A surface that mixes acids, bases and exposed nonpolar groups poses an awkward problem: a binder must cover the nonpolar parts without stripping water from charges it cannot pair. The site considered here, on a DUF1330 domain-containing protein from Hyphomicrobiales, spreads such a mixture over helices and strands. The binder is an antibody Fv, numbered sequentially along each chain. Every structure and binding outcome below comes from computation rather than experiment.

Target sequence: MPAYVVIEVEVTEPAAYEEYRSQVPATIQKHGGKPLARGFTERLEGDTPFDRMSVIEFPDAETARTWFGSDEVRILNAMRQKSARSSAKLIVPS

Starting design, the first lead: VH: EVKLLESGPGLVQPSQTLSLTCTVSGFSLTDSIVSWVRQPPGKGLEWIAAIYGSGLAQYNSALKSRLSINRDTSKSQVFLKMNSLQTEDTAIYFCTRNDAKREFVYWGPGTMVTVSS VL: DIQMTQSPPSLSASLGDKVTITCQASQDVLTDVAWYQQKPGKAPRQLIRYASRLALGTPSRFSGSGSGRDFSFSISNVASEDIASYYCLQEYMLYTFGAGTKLEIK

## Step 1: Three loops

The variant with heavy-chain Tyr52His/Leu56Val/Ala100Tyr and light-chain Tyr92Met shows reduced predicted binding. In CDR-H3, Tyr100 extends to target Val11, Tyr17 and Arg52. In CDR-H2, however, His52 loses the hydrogen bond to target Ser22 and the shorter Val56 withdraws from Gln23. The looser hold on this helix may outweigh the gain.

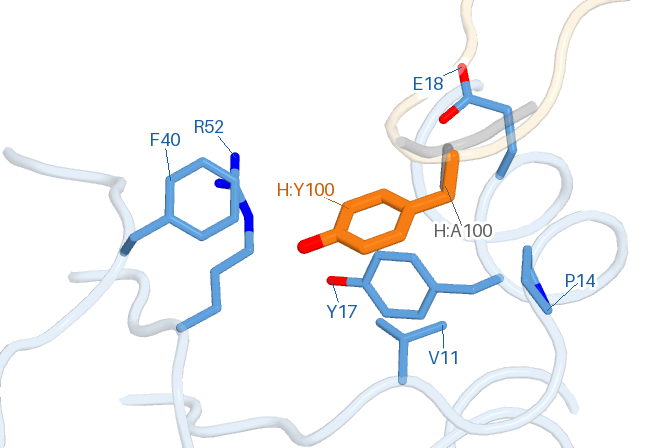
Heavy-chain Ala100Tyr near target Val11, Tyr17 and Arg52, with the old side chain gray, the new one orange and target residues blue. The close-ups each come from a single predicted structure, whose polar contacts are dashed; the discussion ignores those that don't recur across predictions.

## Step 2: Helix and strand contacts

One would expect heavy-chain Tyr52Phe/Gln58Leu with light-chain Leu30Ser/Arg53Asn to bind far more weakly than the current lead. Phe52 still rests against the helix but, lacking a hydroxyl, no longer hydrogen-bonds to target Ser22. The smaller light-chain residues also give up packing against target Pro35, Arg38 and Phe40, so both chains probably contribute.

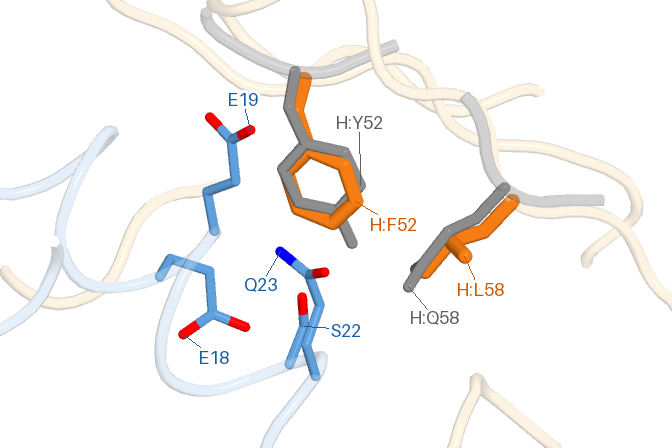
Heavy-chain Tyr52Phe/Gln58Leu near target Glu19, Ser22 and Gln23.

## Step 3: Acids in CDR-L3

Versus the current lead, light-chain Tyr92Asp/Met93Asp is predicted to bind worse. Asp92 gains a salt bridge to target Arg38, but neither aspartate covers target Pro25 as its predecessor did. A proline ring offers nonpolar surface, and the new ion pair apparently cannot repay its exposure.

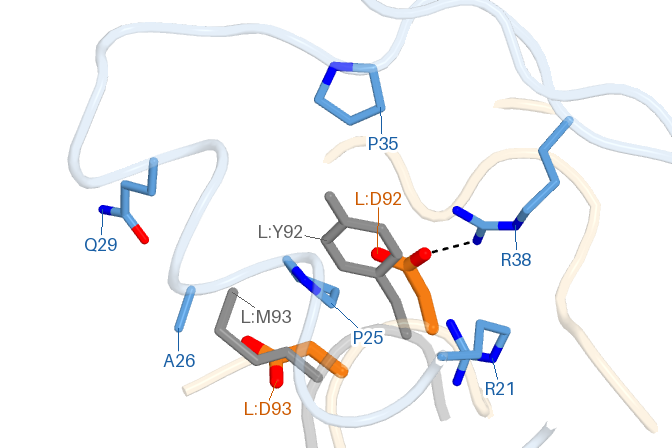
Light-chain Tyr92Asp/Met93Asp near target Arg21, Pro25 and Arg38.

## Step 4: Flexible side chains

Heavy-chain Tyr52His/Leu56Lys/Ala100Met with light-chain Tyr50Leu appears detrimental to modelled binding. Lys56 hydrogen-bonds to target Gln23, but His52 again lets go of Ser22. Met100 loses target Pro14, and Leu50 only grazes target Phe40, suggesting that too much packing is surrendered.

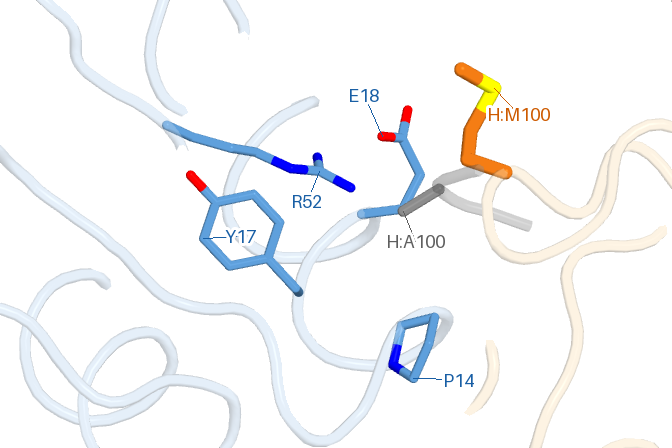
Heavy-chain Ala100Met near target Pro14 and Glu18.

## Step 5: Bulk and charge

The variant with heavy-chain Tyr52Trp/Gly53Asp and light-chain Asp32Gly/Arg53Lys shows greatly reduced predicted binding. It cannot be placed reliably on the target, so explanations are tentative. Gly32 removes the carboxylate that paired with target Arg21 and Arg38, while Asp53 would put an acid beside target Glu19.

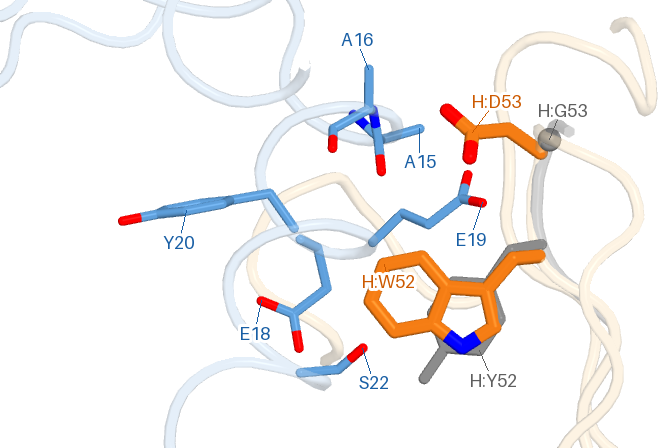
Heavy-chain Tyr52Trp/Gly53Asp, laid onto the earlier pose, near target Glu19 and Ser22.

## Step 6: Light-chain tyrosines

Light-chain Tyr50Trp/Tyr92Gly would be expected to bind much more weakly than the current lead. Trp50 keeps target Phe40 and reaches Arg52. Gly92 leaves target Pro25 largely uncovered and loses the backbone hydrogen bond to Arg21, while heavy-chain Tyr52 stops packing against target Ser22. Glycine, flexible and without a side chain, is the likelier cause.

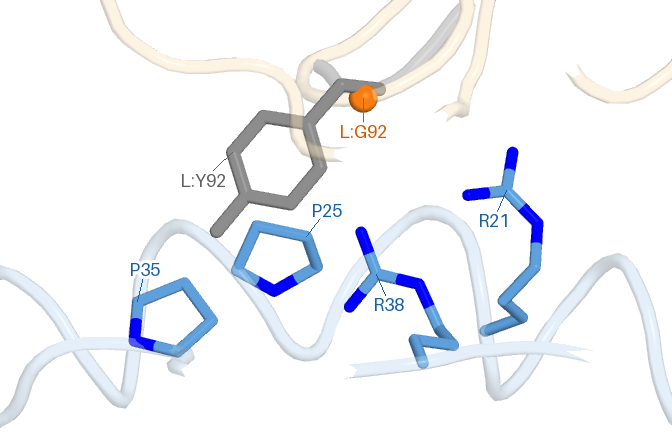
Light-chain Tyr92Gly near target Arg21 and Pro25.

## Step 7: CDR-H2 and CDR-H3

Versus the current lead, heavy-chain Leu56Tyr/Asn98Ser/Ala100Leu/Lys101Asp is predicted to bind better, and all four edits are carried forward. Leu100 settles against target Val11, Pro14, Tyr17 and Arg52, a largely nonpolar patch. Asp101 replaces a positive charge near that arginine with a salt bridge. Tyr56 keeps the contacts with target Glu19 and Gln23, and Ser98 makes no lasting contact.

The new packing and charge pairing plausibly explain the gain, though neither is isolated. The light chain meanwhile loses its salt bridge to target Arg21 and some packing against Arg38 and Phe40.

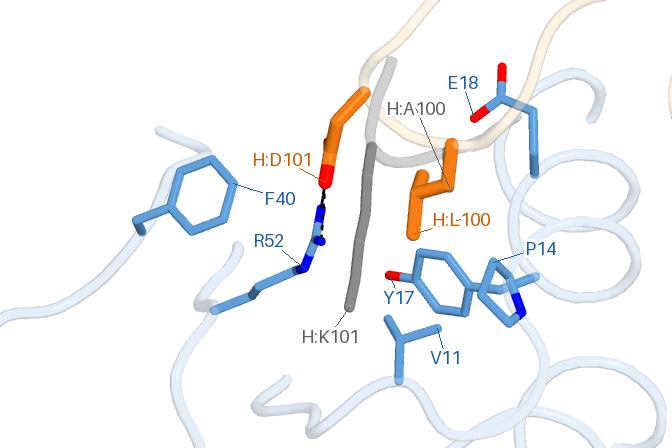
Heavy-chain Ala100Leu/Lys101Asp near target Val11, Pro14, Tyr17 and Arg52.

## Step 8: Redistributing acids

Heavy-chain Tyr52Phe/Gln58Ala/Leu100Asp with light-chain Asp32Val appears severely detrimental to predicted binding. No dependable pose emerges. Judging from the current lead, the edits remove hydrogen bonds to target Ser22 and a salt bridge to Arg38, and press a charge against the nonpolar patch.

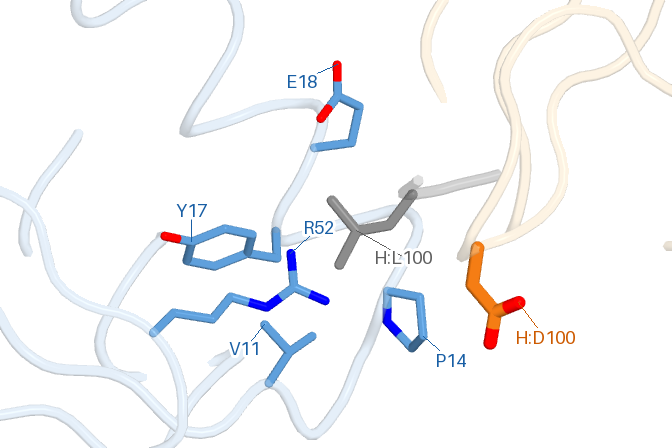
Heavy-chain Leu100Asp, laid onto the earlier pose, near target Val11, Pro14 and Tyr17.

## Step 9: Around the rim

The variant with heavy-chain Asp31Ser/Ser54Gly and light-chain Arg53His/Tyr95Leu shows reduced computed binding. Gly54 keeps the backbone hydrogen bond to target Glu19 but lacks serine's hydroxyl bond, and heavy-chain Tyr52 loses its bond to target Ser22. Added packing, including His53 against target Phe40, seems not to compensate.

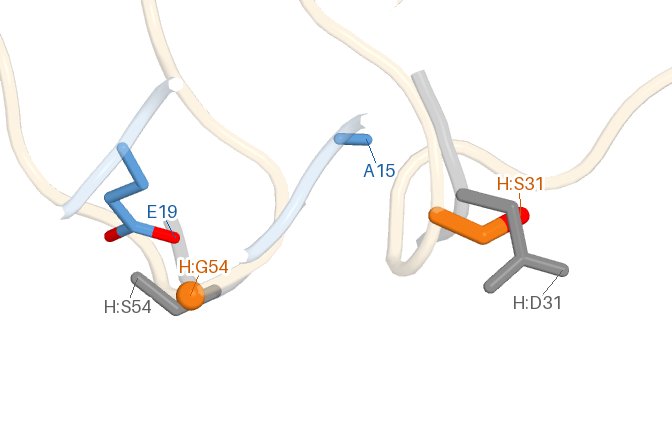
Heavy-chain Asp31Ser/Ser54Gly near target Ala15 and Glu19.

## Step 10: Aromatic rings

One would expect heavy-chain Ser54Phe/Leu100Phe with light-chain Tyr50Ala/Tyr95Trp to bind far more weakly than the current lead. Its placement is uncertain. The new rings may crowd the interface, while the hydroxyl that bound target Glu19 and the ring that met Phe40 both disappear.

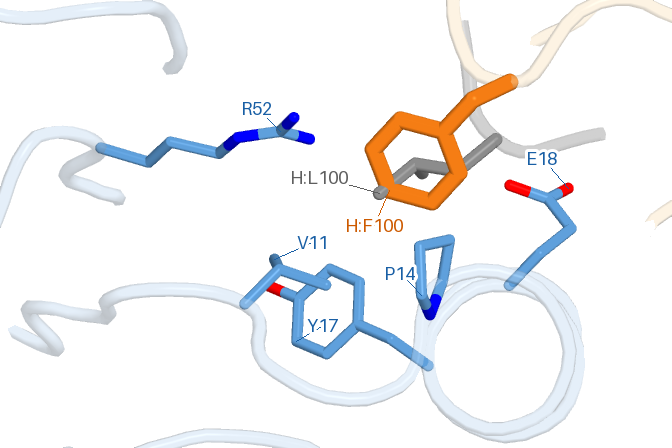
Heavy-chain Leu100Phe near target Val11, Pro14 and Tyr17.

## Step 11: A partial reversion

Versus the current lead, heavy-chain Ile33Val/Leu100Ala/Asp101Lys with light-chain Val29Ile is predicted to bind worse. Ala100 gains backbone hydrogen bonds but cannot reach target Val11, and Lys101 forfeits the salt bridge to target Arg52. Contacts at the other edited positions are unchanged, which supports the reading of step 7.

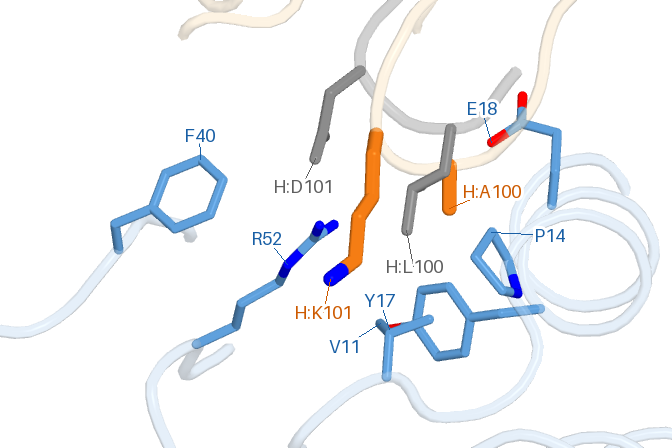
Heavy-chain Leu100Ala/Asp101Lys near target Val11, Pro14 and Arg52.

## Step 12: The CDR-H2 turn

Heavy-chain Gly53Lys/Ser54His appears strongly detrimental to modelled binding. Lys53 meets target Ala15 and Ala16, and His54 preserves the hydrogen bonds to Glu19, although heavy-chain Tyr52 loses its bond to target Ser22. These contacts hardly explain so large a fall; bulky residues may strain the turn.

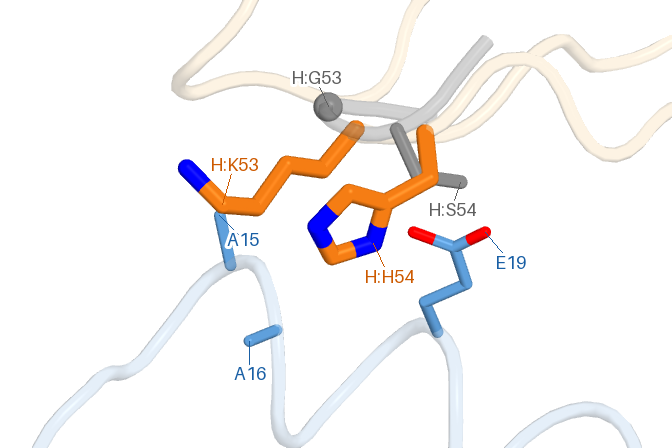
Heavy-chain Gly53Lys/Ser54His near target Ala15, Ala16 and Glu19.

## Step 13: CDR-L3 tyrosines

The light-chain Tyr92Gly/Tyr95Phe variant shows reduced predicted binding. Gly92 gives up packing against target Pro25 and Pro35, and the loop loses its backbone hydrogen bonds to Arg21. Tyr95 only brushed target Glu18, so suspicion again falls on glycine.

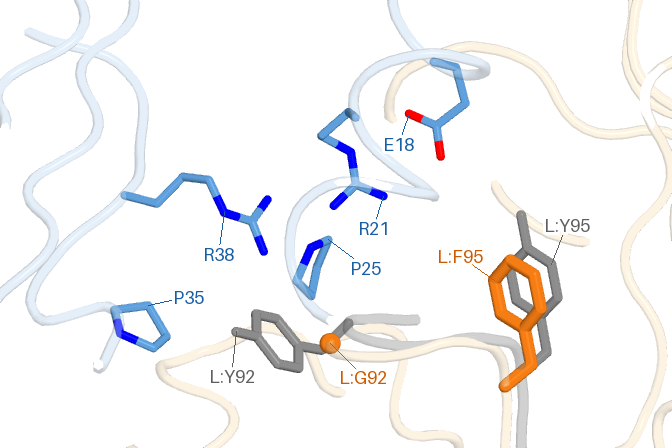
Light-chain Tyr92Gly/Tyr95Phe near target Glu18, Arg21, Pro25 and Pro35.

## Step 14: Tyrosines and a leucine

Heavy-chain Tyr52Arg/Tyr56Phe/Leu100Ser with light-chain Tyr50Val would be expected to bind much more weakly than the current lead. The modelled complex is too uncertain to reveal new contacts. Ser100 is probably too small and polar for the patch around target Val11, and the rings facing target Ser22 and Phe40 are gone.

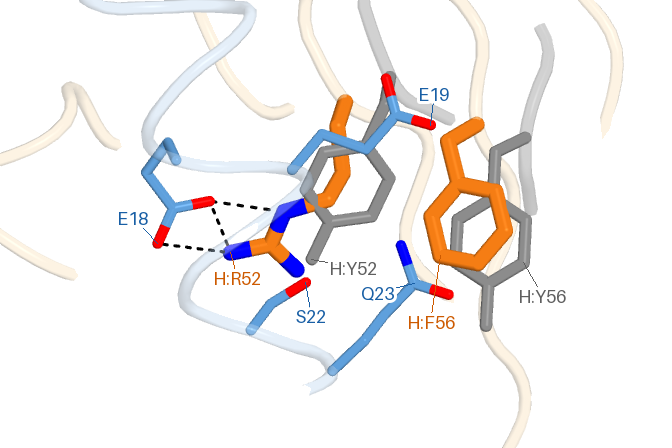
Heavy-chain Tyr52Arg/Tyr56Phe near target Glu19, Ser22 and Gln23.

## Step 15: Two glutamates

Versus the current lead, heavy-chain Glu103Pro with light-chain Glu91Ser is predicted to bind better, and both edits are kept. Neither new residue steadily touches the target, and position 91 loses its backbone hydrogen bond to target Arg21. Glu103, however, lay close to target Glu18, so relief of repulsion is a reasonable inference. Contacts gained elsewhere may help: heavy-chain Tyr52 now packs against target Glu18, while light-chain Gln27 hydrogen-bonds to target Gln29 and light-chain Leu30 regains target Arg38.

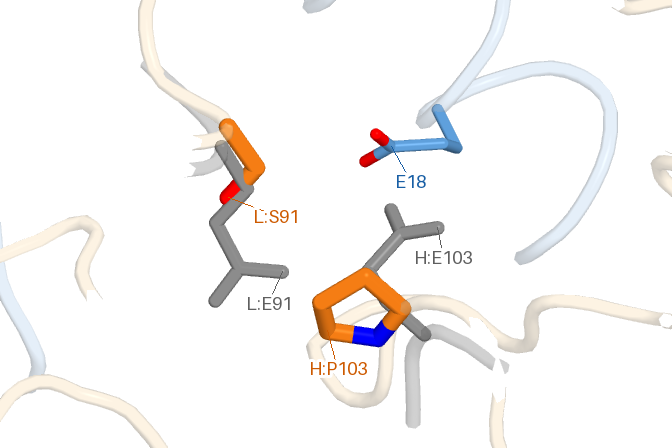
Heavy-chain Glu103Pro and light-chain Glu91Ser, shown with target Glu18.

## Step 16: Two aspartates

Heavy-chain Asp31Trp/Asp101Gln appears highly detrimental to predicted binding. Trp31, like the aspartate before it, only skims target Ala15. Gln101 packs against target Phe40 and Arg52 and hydrogen-bonds to the arginine, but a neutral amide cannot form a salt bridge. The lost charge is the likelier cause, though a cost from tryptophan cannot be excluded.

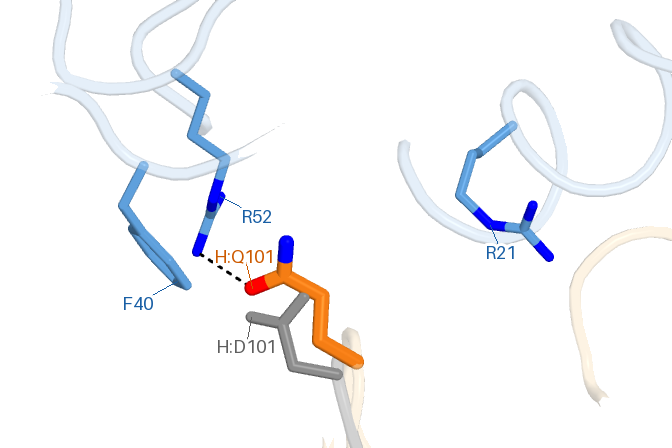
Heavy-chain Asp101Gln near target Phe40 and Arg52.

## Step 17: Serine and methionine

The variant with heavy-chain Gln58Ser and light-chain Tyr92Met shows essentially unchanged predicted binding, and the current lead stands. Met92 covers target Pro25 and Pro35 as tyrosine did, suggesting that nonpolar bulk matters here more than aromaticity. Ser58 loses only a marginal contact with target Ser22.

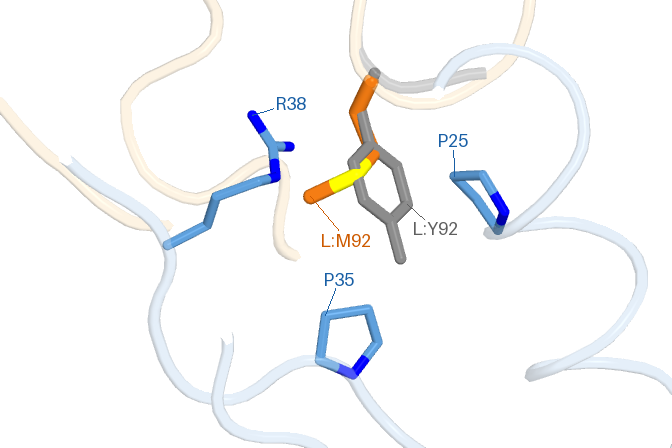
Light-chain Tyr92Met near target Pro25 and Pro35.

## What the target wants

The best design combines heavy-chain Leu56Tyr/Asn98Ser/Ala100Leu/Lys101Asp/Glu103Pro with light-chain Glu91Ser. It is predicted to bind far better than the starting design, with a confidently modelled interface.

Final design: VH: EVKLLESGPGLVQPSQTLSLTCTVSGFSLTDSIVSWVRQPPGKGLEWIAAIYGSGYAQYNSALKSRLSINRDTSKSQVFLKMNSLQTEDTAIYFCTRSDLDRPFVYWGPGTMVTVSS VL: DIQMTQSPPSLSASLGDKVTITCQASQDVLTDVAWYQQKPGKAPRQLIRYASRLALGTPSRFSGSGSGRDFSFSISNVASEDIASYYCLQSYMLYTFGAGTKLEIK

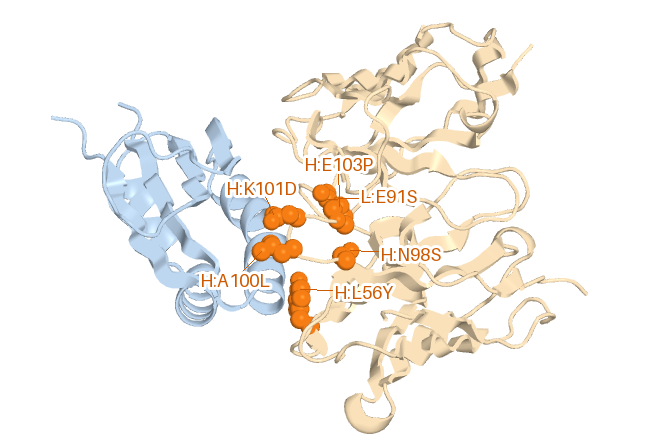
The final complex, with the target pale blue, the binder pale orange and side chains that differ from the start as orange spheres.

Because the edits come in groups, preferences at single positions remain inferences. In CDR-H3, the predictions favor leucine at heavy-chain 100 against target Val11, Pro14 and Tyr17, an acid at 101 for target Arg52, and an uncharged residue at 103 near target Glu18. In CDR-H2, they favor heavy-chain Tyr52 and Ser54, whose hydroxyls suit target Ser22 and Glu19, with glycine between them and heavy-chain Tyr56 lying along the helix.

On the light chain, they favor Asp32 opposite target Arg21 and Arg38, a ring at 50 against target Phe40, and nonpolar bulk at 30, 92 and 93 over target Pro25 and Pro35. They disfavor crowding the CDR-H2 turn, placing glycine or aspartate at light-chain 92, and leaving like charges facing each other across the interface.